# Design review: a minibinder for an actinomycete DUF397 domain-containing protein

Target sequence: MDTDIRSADRPDVRPGRSVAADSLGPLPWRKSRASGAGNCVELAPVADGVVAVRHSQDPHGPALIYSAAEIAAFVAGAKDGEFDDLLA

Starting binder, 81 residues: MSKEEFRFKKQELLTFLYFLANASPKIGKNPKMRRFISALAAAANEDELKEAIKGFPPKLREYLKKQLPEPKDLIDEVEAS

Here is the predicted structure of the unmutated complex.
Amino acid sequence: MDTDIRSADRPDVRPGRSVAADSLGPLPWRKSRASGAGNCVELAPVADGVVAVRHSQDPHGPALIYSAAEIAAFVAGAKDGEFDDLLA
Amino acid sequence: MSKEEFRFKKQELLTFLYFLANASPKIGKNPKMRRFISALAAAANEDELKEAIKGFPPKLREYLKKQLPEPKDLIDEVEAS
């Protein structure tokens, strides 16, 4: 019955959710390469194909949950300028 | 809303804007993004958070609603007023 313990205590890490980063336990958080002091984001794998994003200076705040596919598409789109009109 | 809810929603918005700014140098260097982030960061309560969101362009608000579940209702309230 060991599987019941895992099911009962897991945070909801389905893509499109935000959870307290502390609820995920220890993860191998990595800073993005474009990060400077103060404005860094960190990413960590949570489950197969699922990635969490947090602010490096708010490690106890929210973690944004995305699929790995969403992250890849977001990064590619940002590099291509697909989001540049969001600020217009 | 409670102080815990306020902090979580505020930090969700900030974290996503930082994520967007880090993924695109053009966006991160845009002075409008710095202004939006500063207004969010300075908000001390729900009313100030709503005022900061009201200053966002409509396309940014729409995108945030799609990406962030917790602040969606707050953004809907700003747009309804």

The binder's first helix lies across the target's strands, including Ser18, Val41, Val53 and Leu64, and reaches Phe74 on a target helix. Later binder helices gather around the target's Phe83, Leu86 and Leu87.

All structures and outcomes here are computed predictions, not measurements, and real binding may differ. Each design makes two swaps in the parent, the best binder so far.

## Arg16 and Glu24

With arginine in place of Phe16 and glutamate in place of Ser24, predicted affinity falls sharply. No reliable pose emerges. The parent's Phe16 rests on target Leu64 and Tyr66, and Ser24 on target Ala78, so charge may be costly beside these largely nonpolar groups.

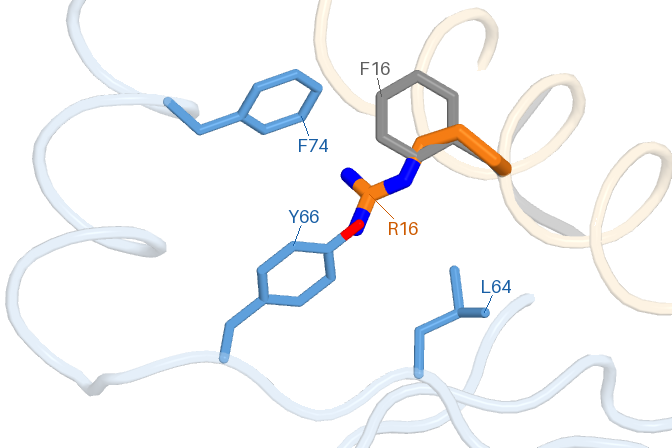
Arginine in place of Phe16, overlaid on the parent's pose near target Leu64, Tyr66 and Phe74 (old side chain gray, new orange, target blue). Dashes in these pictures mark polar contacts in a single prediction; the text goes by what most predictions agree on, which may be fewer bonds.

## His12 and Tyr24

Histidine in place of Glu12 and tyrosine in place of Ser24 are expected to hurt. Position 12, in the first helix, loses its hydrogen bond to target Ser18. That loss may outweigh Tyr24's new packing against target Phe83 and hydrogen bond to target Asp84.

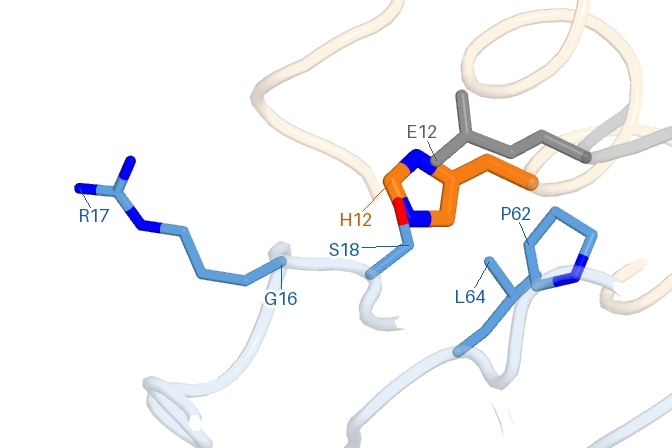
Histidine in place of Glu12, near target Ser18, Pro62 and Leu64.

## Leu8 and Lys69

Computed binding goes down with leucine in place of Phe8 and lysine in place of Pro69. Phe8 covers target Ser18, Val19, Ala20 and Pro62, whereas the smaller leucine only grazes the proline. Lys69 also brings a positive charge near target Arg17, so lost packing and repulsion are both plausible causes.

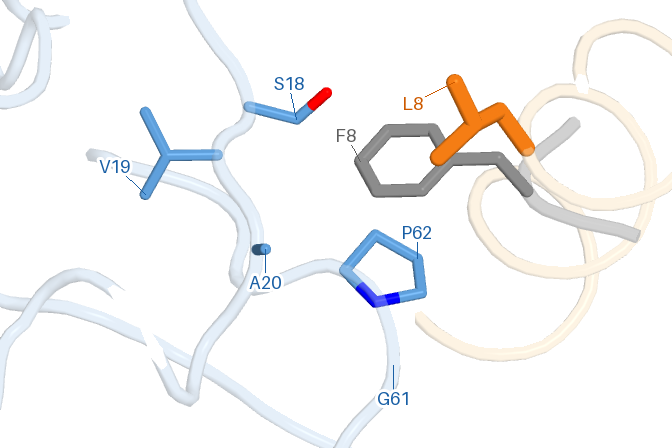
Leucine in place of Phe8, near target Val19, Ala20 and Pro62.

## Tyr15 and Trp19

Tyrosine in place of Thr15 and tryptophan in place of Phe19 lower predicted affinity greatly. The binder cannot be placed with confidence. In the parent, Thr15 fits against target Arg54, His55 and Leu64, and Phe19 against target Val41, Val53, Ile71 and Phe74. There is probably too little room to enlarge both.

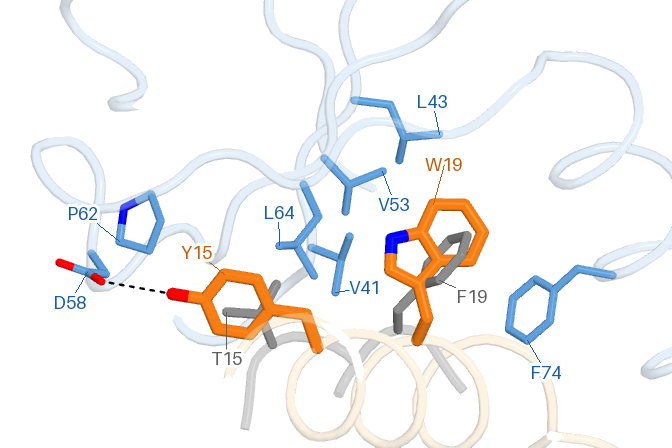
Tyrosine in place of Thr15 and tryptophan in place of Phe19, near target Val53, Leu64 and Phe74.

## Phe12 and Leu63

Phenylalanine in place of Glu12, with leucine in place of Tyr63, is expected to hurt. The pose is uncertain, but phenylalanine cannot reproduce glutamate's hydrogen bond to target Ser18, and leucine lacks the ring that meets target Phe74, Phe83 and Leu86.

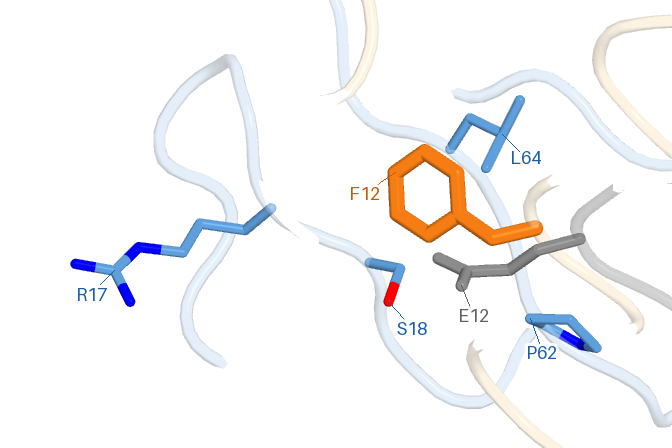
Phenylalanine in place of Glu12, near target Ser18 and Leu64.

## Leu16 and His18

Leucine in place of Phe16 and histidine in place of Tyr18 leave predicted affinity about level. Leu16 keeps target Leu64 but loses target Tyr66, while His18 adds a hydrogen bond to target His55. The effects may be small or may cancel. The starting binder remains the parent.

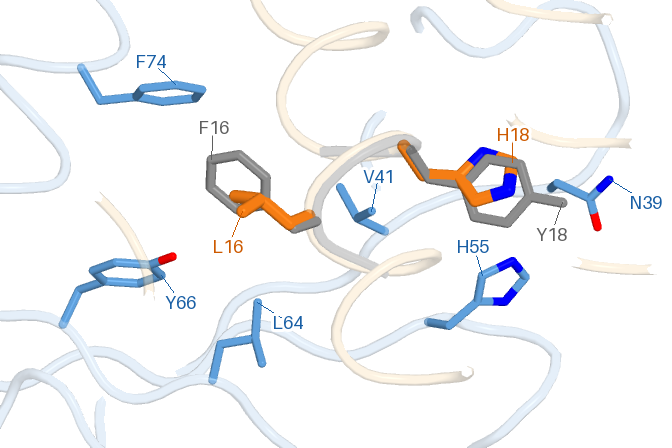
Leucine in place of Phe16 and histidine in place of Tyr18, near target His55, Leu64 and Tyr66.

## Glu22 and Phe63

With glutamate in place of Asn22 and phenylalanine in place of Tyr63, predicted affinity rises. Position 22 gives up hydrogen bonds to the target's loop at Ser35 and Asn39, which does not explain a gain. Phe63 still meets target Phe74, Phe83 and Leu86, a nonpolar patch that may prefer a ring without a hydroxyl. Binder Gln67 also gains a backbone hydrogen bond to target Tyr66. Both swaps carry forward.

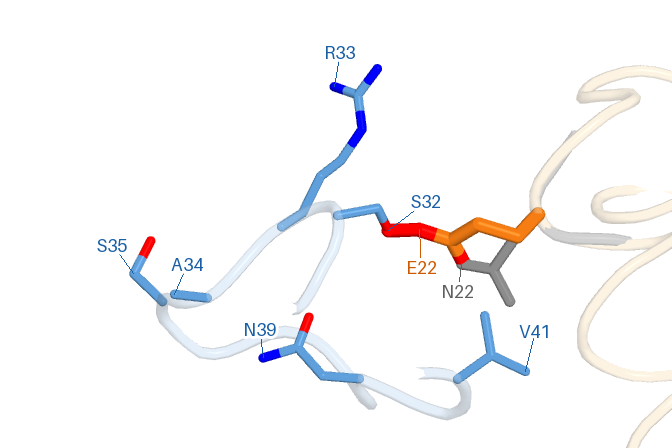
Glutamate in place of Asn22, near target Ser32, Ser35 and Asn39.

## Leu19 and Met67

Computed binding goes up with leucine in place of Phe19 and methionine in place of Gln67. Leu19 retains target Val41, Val53 and Phe74, though not Ile71. Met67 keeps the backbone hydrogen bond to target Tyr66 and now packs against that residue, a possible source of the gain. Both swaps join the parent.

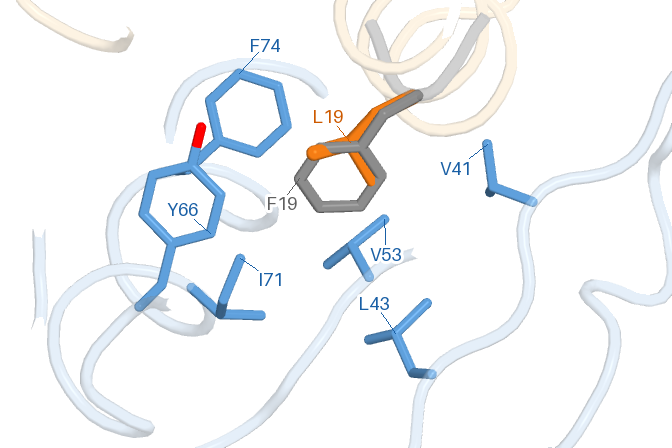
Leucine in place of Phe19, near target Val41, Val53, Ile71 and Phe74.

## Ala16 and Gly19

Alanine in place of Phe16 and glycine in place of Leu19 are expected to hurt. The shortened residues only brush target Leu64, Val41 and Phe74, probably leaving the hydrophobic center underfilled. Glycine may also loosen the first helix.

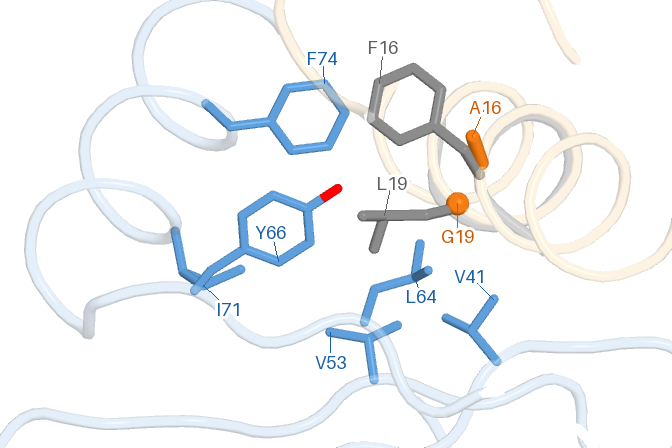
Alanine in place of Phe16 and glycine in place of Leu19, near target Val41, Leu64 and Phe74.

## Pro18 and Gly20

Predicted affinity falls with proline in place of Tyr18 and glycine in place of Leu20. Position 18 loses target His55, while position 20 loses target Leu86 and scarcely reaches target Phe74. Both new residues are poor helix formers, which may add to the cost.

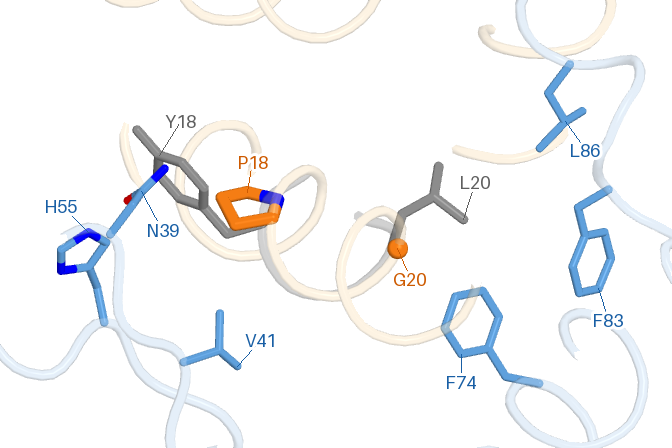
Proline in place of Tyr18 and glycine in place of Leu20, near target His55, Phe74 and Leu86.

## Tyr19 and Met27

With tyrosine in place of Leu19 and methionine in place of Ile27, computed binding goes down. Tyr19 adds contact with target Ile71, and Met27 with target Leu86, so packing alone does not explain this. Burying a hydroxyl among nonpolar residues is one possible penalty.

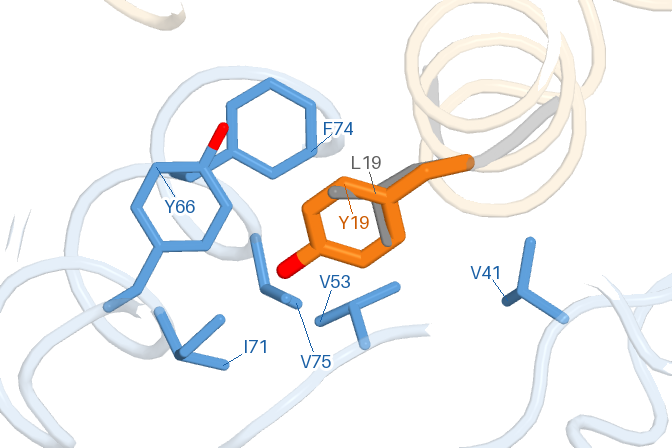
Tyrosine in place of Leu19, near target Val53, Ile71 and Phe74.

## Gln20 and Tyr68

Glutamine in place of Leu20 and tyrosine in place of Leu68 lower predicted affinity. Gln20 loses target Leu86 and sets a polar amide beside target Phe74, probably a poor match. Binder Phe16 also loses that ring. Tyr68, in a loop, touches only target Leu64, as the leucine does.

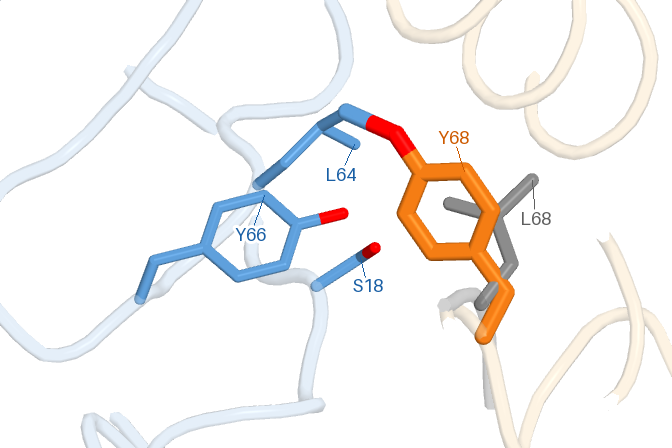
Tyrosine in place of Leu68, near target Leu64 and Tyr66.

## Tyr16 and Arg32

Tyrosine in place of Phe16, with arginine in place of Lys32, is expected to hurt. Arg32 preserves the hydrogen bond to the backbone of target Leu87. Tyr16 reaches target Tyr66, but binder Met67 loses its backbone hydrogen bond there, so the added hydroxyl may disturb this junction.

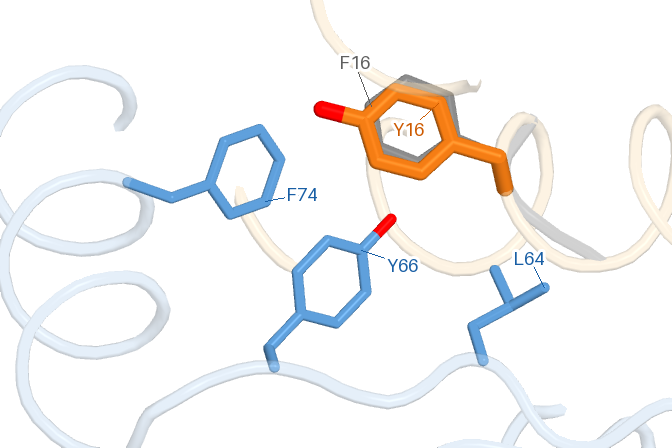
Tyrosine in place of Phe16, near target Leu64, Tyr66 and Phe74.

## Leu8 and Glu24

Leucine in place of Phe8 and glutamate in place of Ser24 bring computed binding down. Glu24 rests on target Ala78, while Leu8 loses target Ser18, Val19 and Ala20. Both designs with Leu8 fare worse, suggesting that this strand favors a broad ring, though neither isolates the swap.

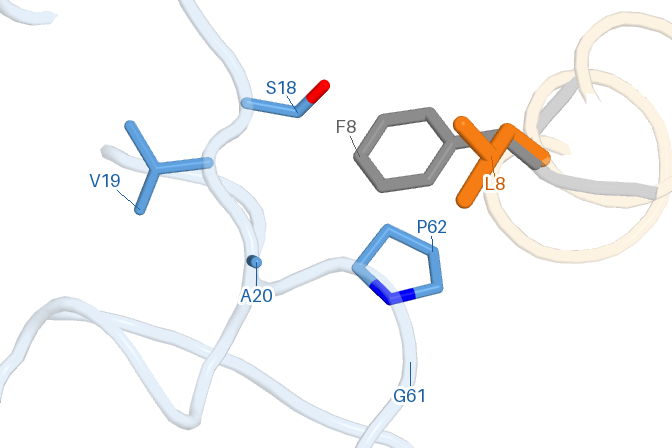
Leucine in place of Phe8, near target Ser18, Val19 and Ala20.

## Asp16 and Tyr63

With aspartate in place of Phe16 and tyrosine in place of Phe63, predicted affinity falls steeply. There is no dependable pose. Since the starting binder accommodates Tyr63, the likelier cause is a carboxylate against target Leu64 and Phe74.

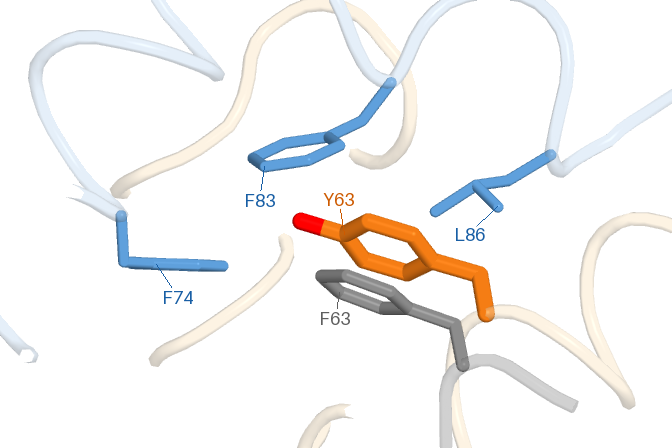
Tyrosine in place of Phe63, overlaid on the parent's pose near target Phe74, Phe83 and Leu86.

## Ser18 and Leu71

Serine in place of Tyr18 and leucine in place of Pro71 are expected to help greatly. Binder Tyr18 leans on target His55, whereas the serine only skims target Cys40, Val41 and His55. Position 71 has no stable target contact before or after.

The benefit may therefore be indirect. Binder Glu70 takes over from Pro69 against target Arg17 and hydrogen-bonds to the backbone of target Ser18. Binder Glu22, bonded to target Ser35 in this parent, now bonds to target Ser32 and the Cys40 backbone. A smaller residue 18 may let that loop settle, and removing the proline may reposition the last helix. Both swaps are kept.

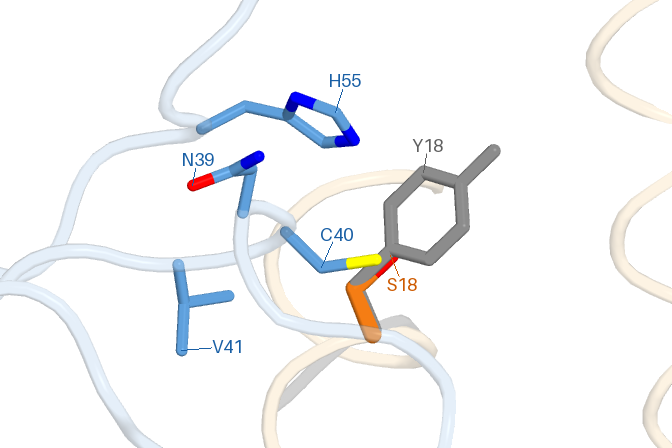
Serine in place of Tyr18, near target Cys40, Val41 and His55.

## What this target wants

The best design overall carries Ser18, Leu19, Glu22, Phe63, Met67 and Leu71, with a confidently modelled interface and predicted affinity far above the start.

Final sequence: MSKEEFRFKKQELLTFLSLLAEASPKIGKNPKMRRFISALAAAANEDELKEAIKGFPPKLREFLKKMLPELKDLIDEVEAS

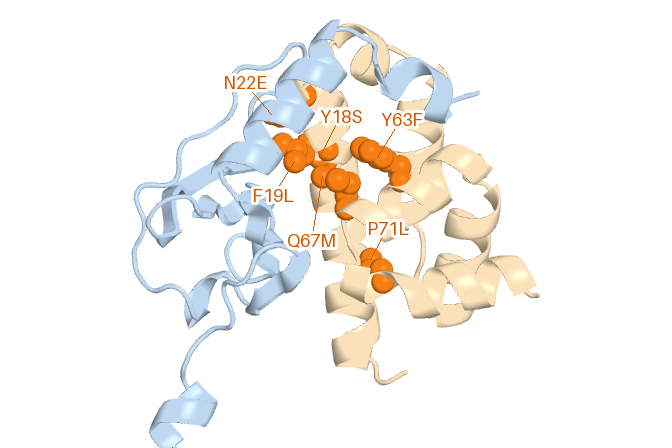
The final complex, with the target pale blue, the binder pale orange and side chains that differ from the start as orange spheres.

The predictions favor a nonpolar center around target Phe74, built from binder Phe16, Leu19, Leu20 and Phe63, with Met67 against target Tyr66. Along the target's strands, they favor a ring at binder position 8, a hydrogen-bonding glutamate at 12 and a compact residue at 15. Toward the edges, they favor binder Ser18 together with Leu71, with Glu22 and Glu70 supplying hydrogen bonds. Binder Ile27, Met33, Phe36 and Leu60 cover the target's hydrophobic C-terminal end, beside a salt bridge from Lys59 to target Asp85.

They disfavor charge at binder position 16, enlarging 15 and 19 together, tyrosine at 16 or 19, glutamine at 20, and glycine or proline within the first helix. Because all swaps come in pairs, each single-position preference remains an inference.